The surface this antibody Fv covers is mostly loop: a leucine-rich stretch near the target's N-terminus, plus the end of a helix and the segment running out of it. The target is a flavin reductase like domain-containing protein from Micromonospora. All structures and binding effects here are model predictions, so experiments could show something different.

Target sequence: MTQRHAPLKPLWVCTADLLNWPCENAKLELVADYEHDRRHLAVDLTALMRQATDDLTRLYSEPPDPAEMHIRFLGWLRSVRNV

Starting design: VH: QVQLVQSGAEVKKPGASVKVSCKASGYTFTDYIMHWVRQAPGQGLEWVGWIIPDENVAFYAQKFRGRVTMTRDTSISTAYMELSRLRSDDTAVYYCARNLGIVADGPFDYWGRGTLVTVSS VL: QAVLTQPPSVSGAPGQRVTISCTGSSSNTGRGYKVHWYQQLPGTAPKLLIYGNNKRPSGVPDRFSGSKSGTSASLAITGLQAEDEADYYCQSYDYSYHDAVFGGGTQLTVL

The predicted pose of the binder on its target:
């Protein structure tokens, strides 16, 4: 069994590959997990982005760039088929 | 008074593991991130990783992932670094260092005196 | 991943001013890029000398100062003294990889 590509908080890196979550493998897993509920994927990723922004704001002396966080969590959804 | 007291020197063979300890005193152990930094003989400083003691969350430099584990025991205010599958180029002094303040990008304001780990056949 | 480049050595005579540069990659530093400096006397652990680009901890003489412009930081030592002979390291963070990163170090010789 391969390890799931889950977020390691408060850094929000992937537990399996230590790249920024969602990594490419995490995106594949998310698409599969939401196969029957694709509209909820964007809603859930938005909530996760807000949690990650809060965690990183507390972790470092400066908050993350909101535009970079939006691209990281939501920007890749443009290439996913409409549900 | 802030002190970081490290465990004594270790001599290991290639393929073994070493676990270095760092006992903190003079401050609230769980309020500060602890870093580990090593220095090979005649070489510069190399960051190994850090641990958030309150959350028991550790993060490692890419070079050491899969070989290093950082842990702590909050009941005795002690941080640990374990390095496995030792090679001769792991011979170094290993320092623990406290992160100033509550944010991870702060400076290292107090350092242990270092623990020499020698890996030889 | 961020890299911090320092000159391997610098030298100066007593009473003179020396500077030590620390140049990072702009691709990973962003606006909040902070540089810390450490002094390491022979046979000892490093000691915090400058933090947050230009701040001195209590007990560090004001002849030590730091500055940063863009991806380049500088440590300046004025009124150079024999006891300043040491290795000096800059350190920063790569916020994309969550790594602390040290420069290669600079050996200061007092002539």
């Amino acid at each position: 069994m391969t390890q799931r590509h889950a977020p390691l908080k408060p850094l929000w890196v992937c537990t399996a590959d230590l790249l920024n979550w969602p990594c490419e493998n995490a995106k594949l897993e998310l698409v599969a997990d939401y196969e029957h509920d694709r509209r909820h994927l964007a809603v859930d990723l938005t909530a996760l982005m807000r949690q990650a922004t809060d965690d990183l704001t507390r972790l470092y002396s400066e908050p993350p760039d909101p535009a970079e966080m939006h691209i990281r969590f939501l920007g890749w959804l443009r290439s996913v088929r409409n549900v | 008074q802030v002190q970081l007291v490290q465990s004594g020197a270790e001599v290991k063979k290639p393929g073994a593991s070493v676990k270095v300890s760092c006992k903190a005193s003079g401050y609230t152990f769980t309020d500060y991130i602890m870093h580990w930094v090593r220095q090979a003989p005649g070489q510069g400083l190399e960051w190994v990783g850090w641990i958030i003691p309150d959350e028991n969350v550790a993060f490692y430099a890419q070079k050491f992932r899969g070989r290093v584990t950082m842990t702590r025991d909050t009941s005795i205010s002690t941080a640990y670094m374990e390095l496995s599958r030792l090679r001769s180029d792991d011979t170094a002094v290993y320092y623990c260092a406290r992160n100033l303040g509550i944010v991870a990008d702060g400076p290292f304001d107090y350092w242990g005196r270092g623990t020499l780990v020698t890996v030889s056949s | 991943q961020a890299v911090l480049t320092q000159p391997p050595s610098v030298s100066g005579a007593p009473g003179q001013r020396v500077t030590i540069s620390c140049t990072g990659s702009s691709s990973n530093t962003g606006r909040g890029y902070k540089v810390h400096w450490y002094q390491q006397l022979p046979g000892t652990a490093p000691k915090l000398l400058i933090y947050g680009n230009n701040k001195r901890p209590s007990g560090v003489p004001d002849r030590f100062s730091g500055s940063k412009s863009g991806t380049s930081a500088s440590l300046a030592i004025t009124g150079l003294q024999a006891e300043d002979e040491a290795d000096y390291y800059c350190q920063s963070y790569d916020y994309s990889y969550h790594d602390a990163v040290f420069g290669g170090g600079t050996q200061l010789t007092v002539l």

Numbering is sequential along each chain, with no antibody scheme applied, and binder residues are marked VH or VL. Each mutant is built on and compared with the parent, meaning the best design up to that point.

Start with VH D105S, in CDR-H3. The aspartate lies against target Y60 and S61, and hydrogen bonds to both the backbone and the side chain of S61. With this mutation, predicted affinity for the target decreases. The mutant has no reliable modelled pose, but serine is probably too short to replace a carboxylate holding two hydrogen bonds.

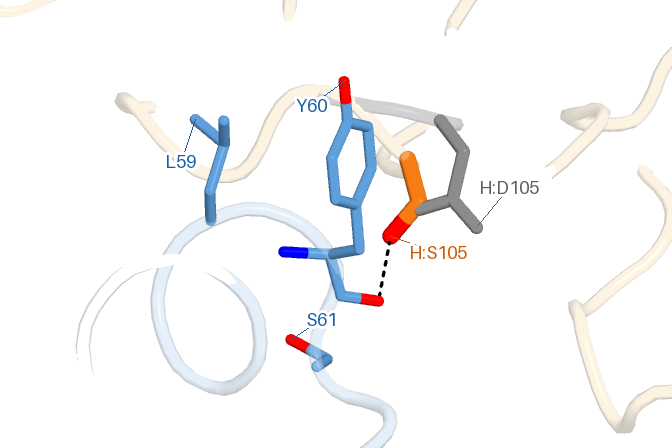
VH D105S beside target L59, Y60 and S61, with the old side chain gray, the new one orange and target residues blue. Only one of the repeated predictions is pictured each time, with dashes for its possible hydrogen bonds; a bond that most other predictions lack is treated as absent in the text.

Next is VH A104S/VL S96G. VH A104 rests on target L59 and Y60 and makes a backbone-to-backbone hydrogen bond with L59, while VL S96 only grazes target N20. For this variant, the interface is predicted to bind worse. Its geometry is uncertain. A hydroxyl may be unwelcome against leucine, or glycine may loosen CDR-L3, and the pair doesn't separate those possibilities.

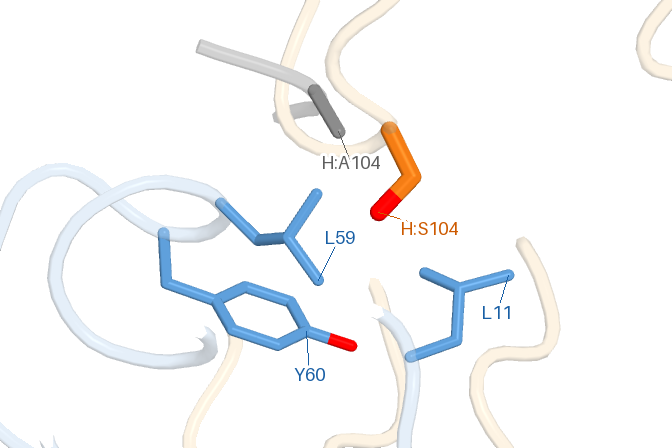
VH A104S with target L11, L59 and Y60.

VH D105N swaps the carboxylate that holds target S61 for an amide of nearly the same size. The computed outcome, relative to the parent, is a loss. There is no dependable structure to inspect, but asparagine drops the charge and turns one acceptor into a donor, which probably suits the backbone NH and hydroxyl of that serine less well.

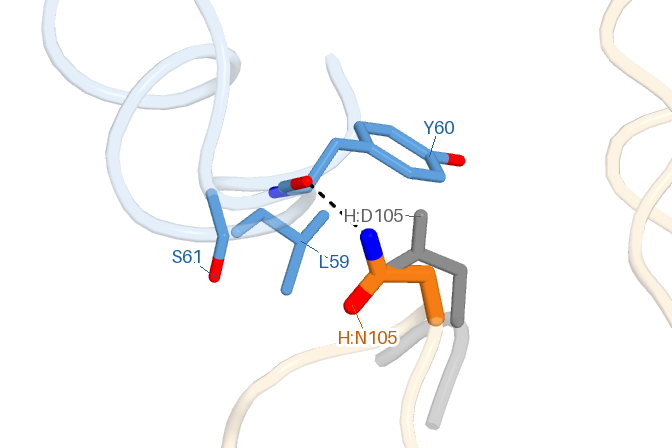
VH D105N with target L59, Y60 and S61.

VH V103T changes a valine that lies across target L59, Y60 and S61. The affinity prediction comes back flat, so the parent stays. Threonine's contacts can't be assigned with confidence, though it keeps valine's branched shape, which may be enough here.

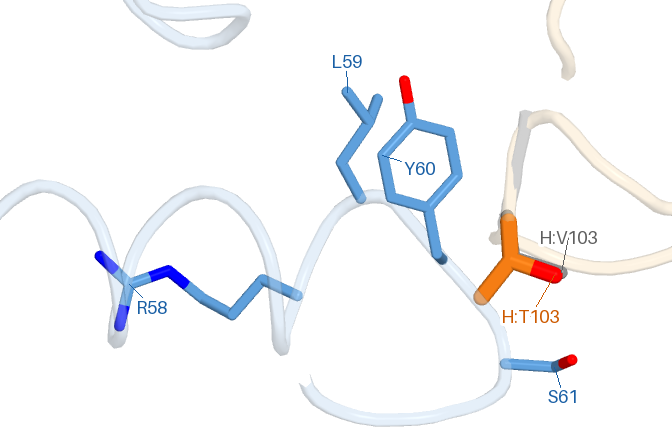
VH V103T with target R58, L59, Y60 and S61.

VL S96R puts a long cationic side chain where serine brushes target N20. With it present, modelled binding appears unaffected. The arginine also only skims N20, suggesting that this rim position has little to grip, and it isn't kept.

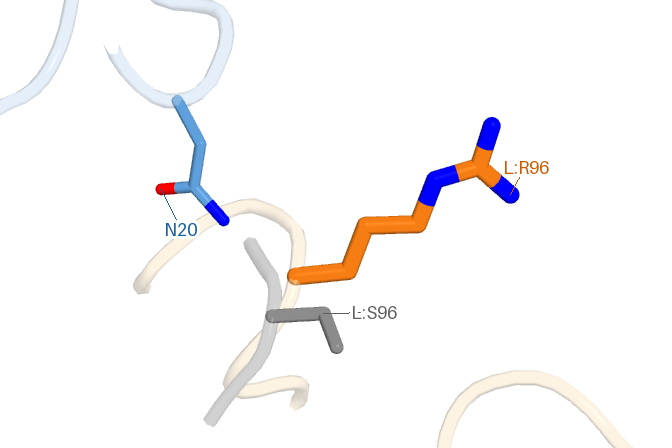
VL S96R with target N20.

VH A104Y places an aromatic ring where a methyl group meets target L59 and Y60. Given this change, affinity is expected to fall. The pose is unresolved, but a residue whose backbone bonds directly to the target plausibly has little room for a ring.

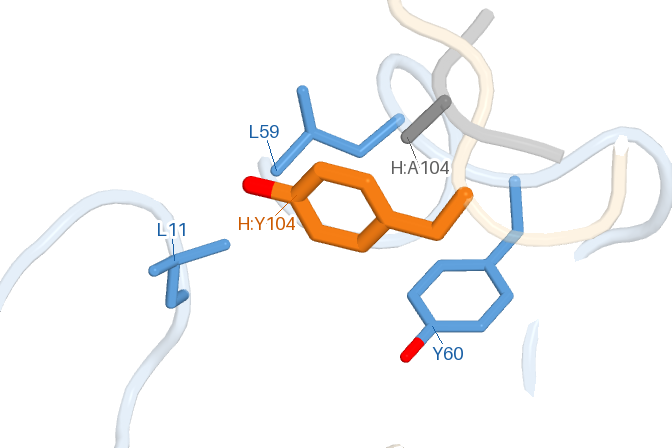
VH A104Y with target L11, L59 and Y60.

VH D105F/VL K34N alters two polar contacts: the aspartate's hydrogen bonds to target S61 and the lysine's salt bridge with target E62. This variant is modelled as binding worse, and yields no trustworthy pose. Phenylalanine's side chain cannot make those hydrogen bonds, which fits the other VH D105 results, though losing the lysine may also contribute.

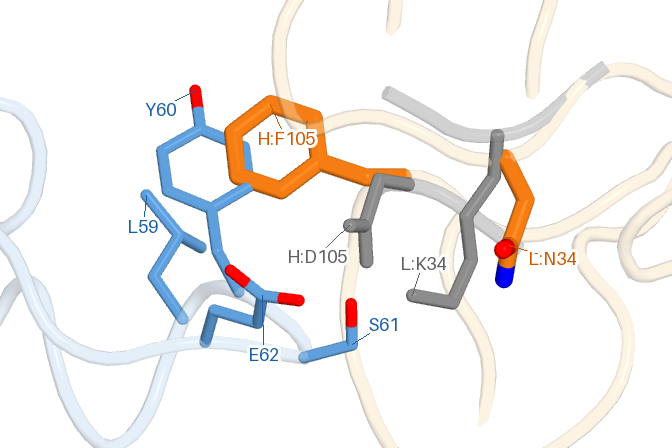
VH D105F/VL K34N laid onto the parent's pose, with target L59, Y60, S61 and E62.

VL G32K adds a side chain in CDR-L1, where glycine makes only glancing contact with target E62. Against the parent, the predicted result is a gain, and this mutant becomes the new parent. The lysine settles against E62, while elsewhere VL H98 loses its hydrogen bond to target N20. Added contact and a positive charge near the glutamate are the likely benefits, although no salt bridge is seen for the new lysine.

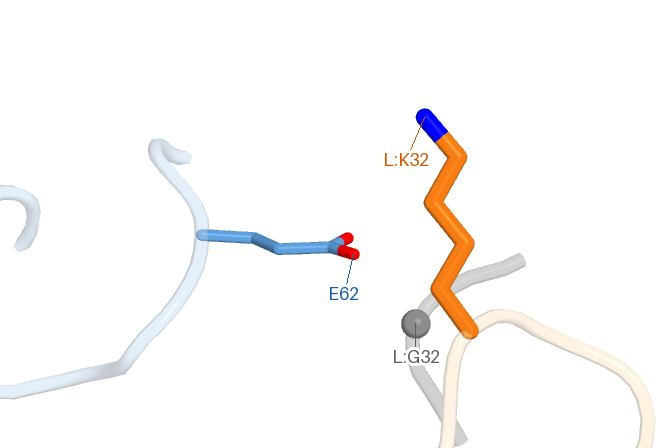
VL G32K with target E62.

On that background, VH A104M replaces the alanine touching target L59 and Y60 with a flexible hydrophobe. In its presence, computed binding appears diminished. No firm placement emerges, but since methionine is chemically compatible with leucine and tyrosine, size is the more likely problem.

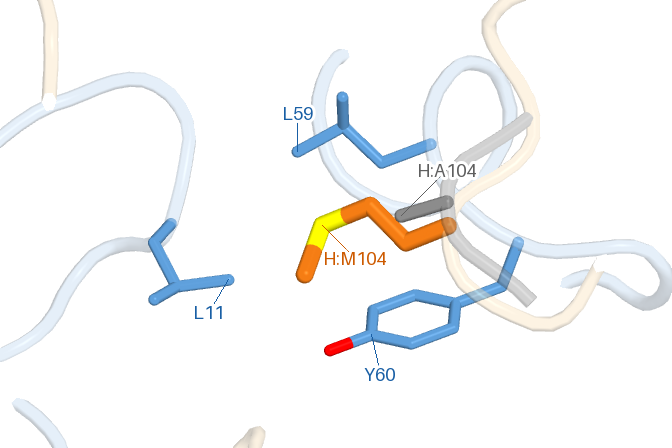
VH A104M with target L11, L59 and Y60.

VH V103G removes the side chain spanning target L59, Y60 and S61. With glycine there, affinity is predicted to decrease. The modelled complex is too uncertain to read. Given that threonine is tolerated, a branched residue probably helps by supplying contact surface, restraining the loop, or both.

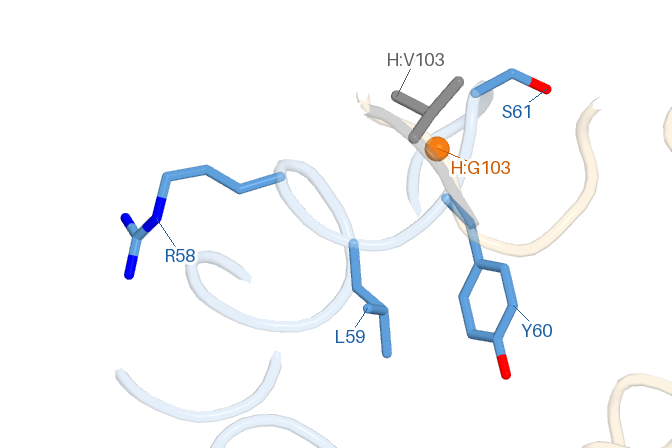
VH V103G with target R58, L59, Y60 and S61.

VH A104Q brings a long polar side chain to the alanine's spot on target L59 and Y60. The resulting interface is predicted to bind far worse. Without a credible pose the reason is an inference: glutamine may both crowd the backbone hydrogen bond and bury an amide that has no partner.

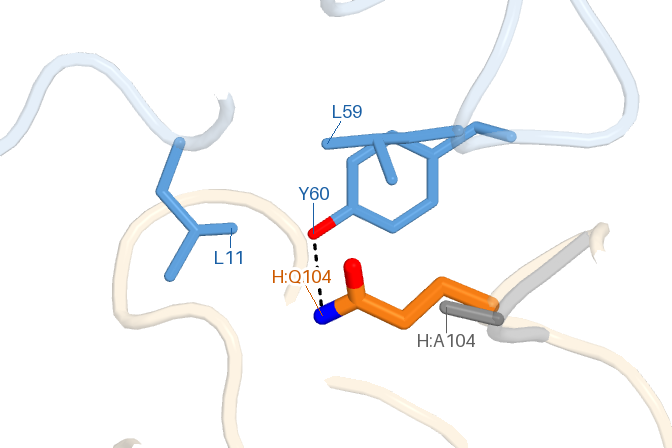
VH A104Q with target L11, L59 and Y60.

In VH I102Y/VL H98M, the isoleucine being replaced hardly reaches target L59, whereas the histidine contacts target L11 and Y60 and hydrogen bonds to Y60. The computed outcome against the parent is a large loss. The new contacts are unclear. Methionine is a poor substitute for that hydrogen bond, making it a reasonable suspect, but a bulky tyrosine in CDR-H3 could also be responsible.

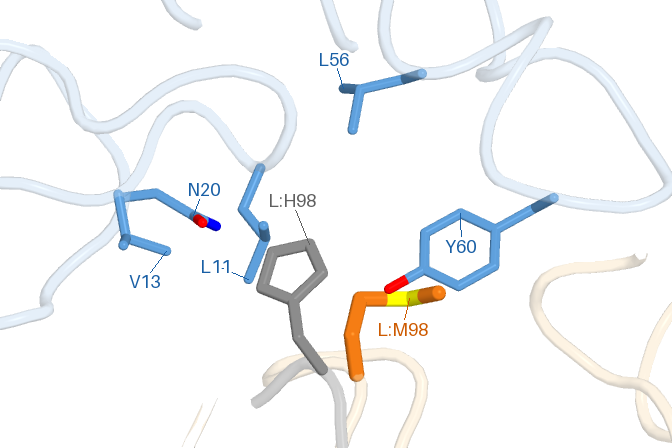
VL H98M laid onto the parent's pose, with target L11, V13, N20, L56 and Y60.

VL Y95M replaces a CDR-L3 ring that leans on target Y60. Predicted affinity reads level, and the parent is retained. Methionine touches both Y60 and E62 of the target, VL K32 loses its contact with E62, and VH V57 picks up target L8. These shifts may cancel, and an aromatic ring doesn't seem essential here.

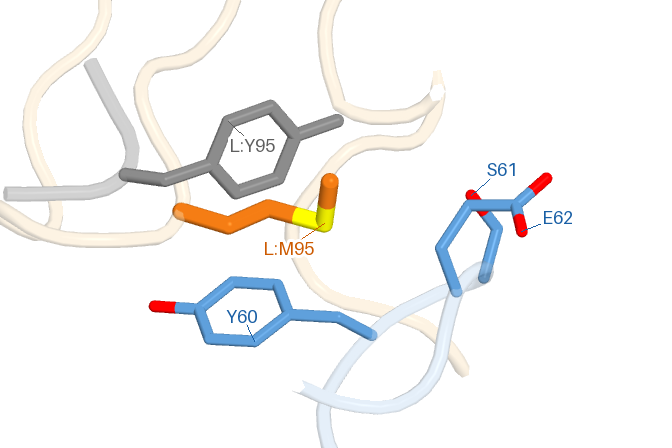
VL Y95M with target Y60, S61 and E62.

VH I102K/VL D99A changes the isoleucine at the fringe of target L59 and an aspartate with no persistent target contact. With both present, modelled binding appears enhanced, and the pair joins VL G32K in the parent. Neither new residue holds a contact with the target, although VH V57 now meets target L8. That contact also appears in the neutral VL Y95M mutant, so it is a weak explanation. Both mutations make the binder more positive, which might suit the acidic residues at this site, but neither can be credited alone.

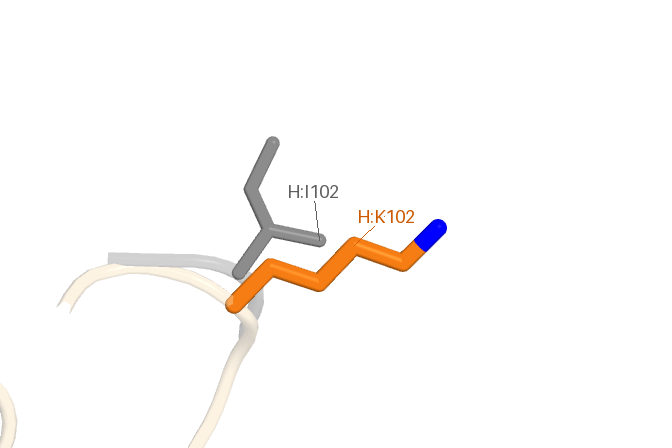
VH I102K, with no target residue close enough to draw.

VH W50L/VL Y95W shrinks one hydrophobic residue and enlarges another. In the parent, VH W50 covers target L11 and L59, and VL Y95 sits against target Y60. After this double change, affinity is expected to drop. The leucine makes no lasting target contact, while the new tryptophan reaches Y60 and E62, and VL K32 comes off E62. Uncovering the two target leucines is a plausible cost, though the mutations aren't tested separately.

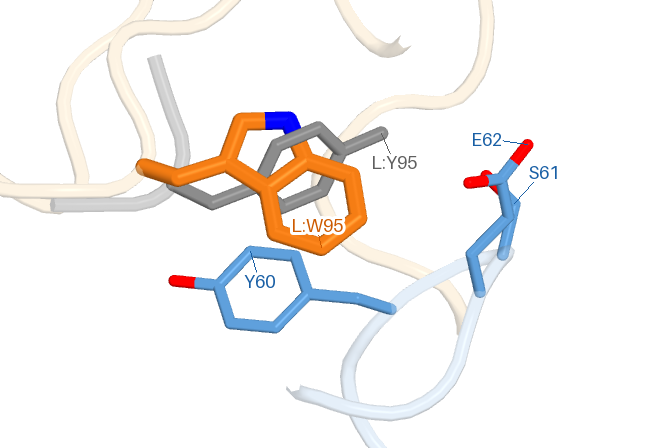
VL Y95W with target Y60, S61 and E62.

VH D109A removes a carboxylate near the base of CDR-H3 that has no stable contact with the target. This variant is predicted to bind far better, and it takes over as the parent. Alanine doesn't engage the target either, so contacts don't explain the result. A change in the loop's preferred shape or the removal of a negative charge might.

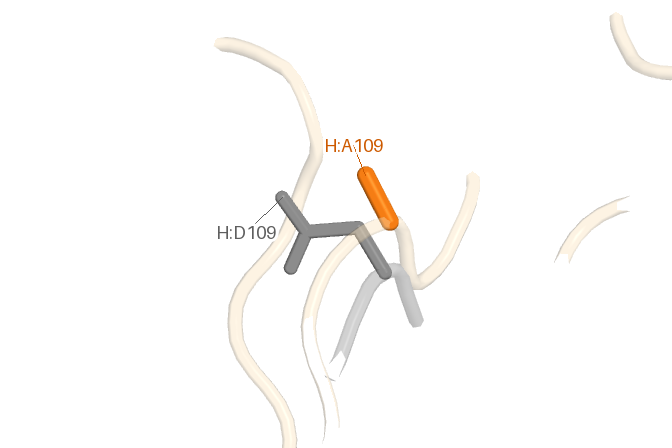
VH D109A, with no target residue near enough to show.

VL K32R exchanges one cation for another at a lysine that, in the current parent, only brushes target E62. Compared with that parent, the prediction is a wash. Arginine makes marginal contact with target Y60 and E62, so its broader head group apparently adds little, and lysine stays.

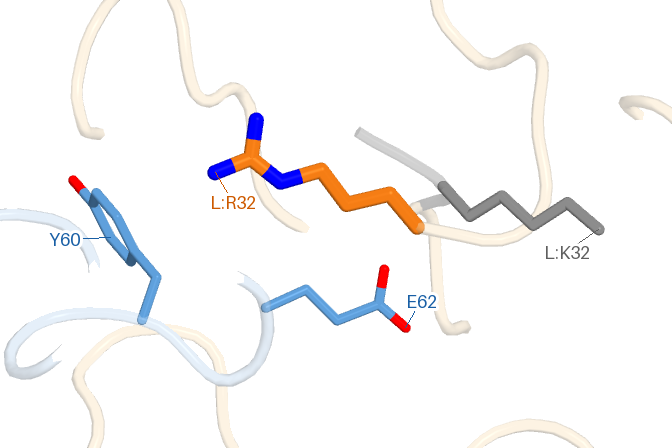
VL K32R with target Y60 and E62.

VL K32R/K34Y changes two CDR-L1 lysines, both now in only slight contact with target E62. The computed affinity registers no real change. The arginine lies against E62 and the tyrosine hydrogen bonds to it, perhaps just making up for the lost positive charge. Extra contacts in a model need not mean stronger predicted binding, and the pair isn't carried forward.

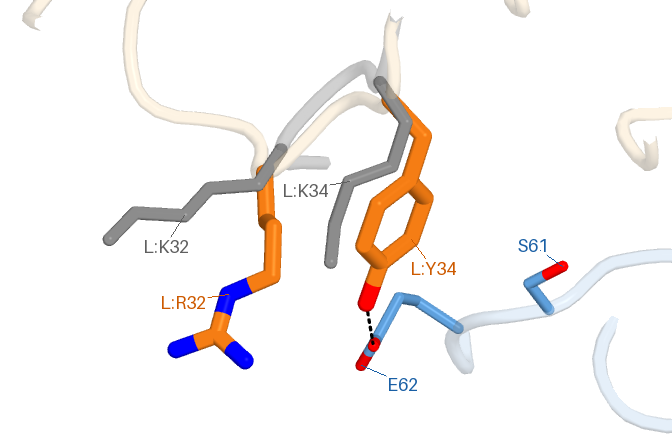
VL K32R/K34Y with target S61 and E62.

The best design of the series carries VH I102K/D109A and VL G32K/D99A. It is predicted to bind far better than the start, and its interface is modelled with confidence.

Final design: VH: QVQLVQSGAEVKKPGASVKVSCKASGYTFTDYIMHWVRQAPGQGLEWVGWIIPDENVAFYAQKFRGRVTMTRDTSISTAYMELSRLRSDDTAVYYCARNLGKVADGPFAYWGRGTLVTVSS VL: QAVLTQPPSVSGAPGQRVTISCTGSSSNTGRKYKVHWYQQLPGTAPKLLIYGNNKRPSGVPDRFSGSKSGTSASLAITGLQAEDEADYYCQSYDYSYHAAVFGGGTQLTVL

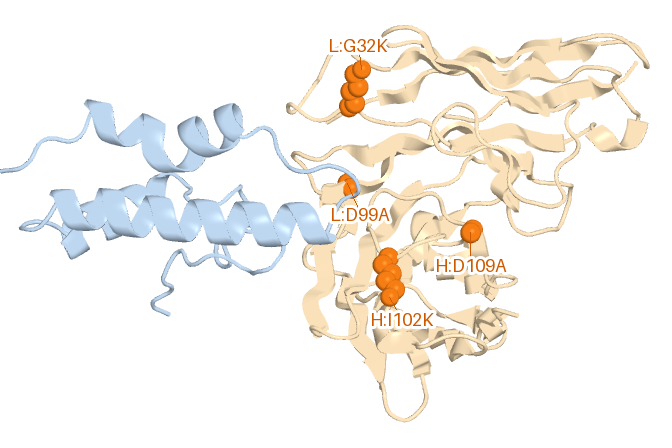
The whole final complex, with the target pale blue, the binder pale orange and side chains that differ from the start as orange spheres.

For this target, the predictions favor a close fit between CDR-H3 and target L59, Y60 and S61. That means a branched residue at VH 103 (valine or threonine), alanine at VH 104 where the backbones meet, and aspartate at VH 105 to hydrogen bond with S61. Target Y60 is further enclosed by hydrogen bonds from VL Y93 and H98 and by contacts from VL R31 and Y95, with methionine an acceptable stand-in for the last. On the hydrophobic side, the favored design keeps large aromatics: VH W50 on target L11 and L59, and VH F59, which is never varied, on target L11, V13 and L18.

Around that core, the predictions favor lysine or arginine at VL 32 near target E62, alanine over aspartate at VH 109, and VH K102 together with VL A99. All of these raise net charge relative to the start, but placement seems to matter, since arginine at VL 96 adds nothing and neutralizing VH D105 costs predicted affinity. They argue against anything larger than alanine at VH 104, glycine at VH 103 and loss of the VH 105 carboxylate. On the weaker evidence of double mutants, they also argue against replacing VH W50 or VL H98.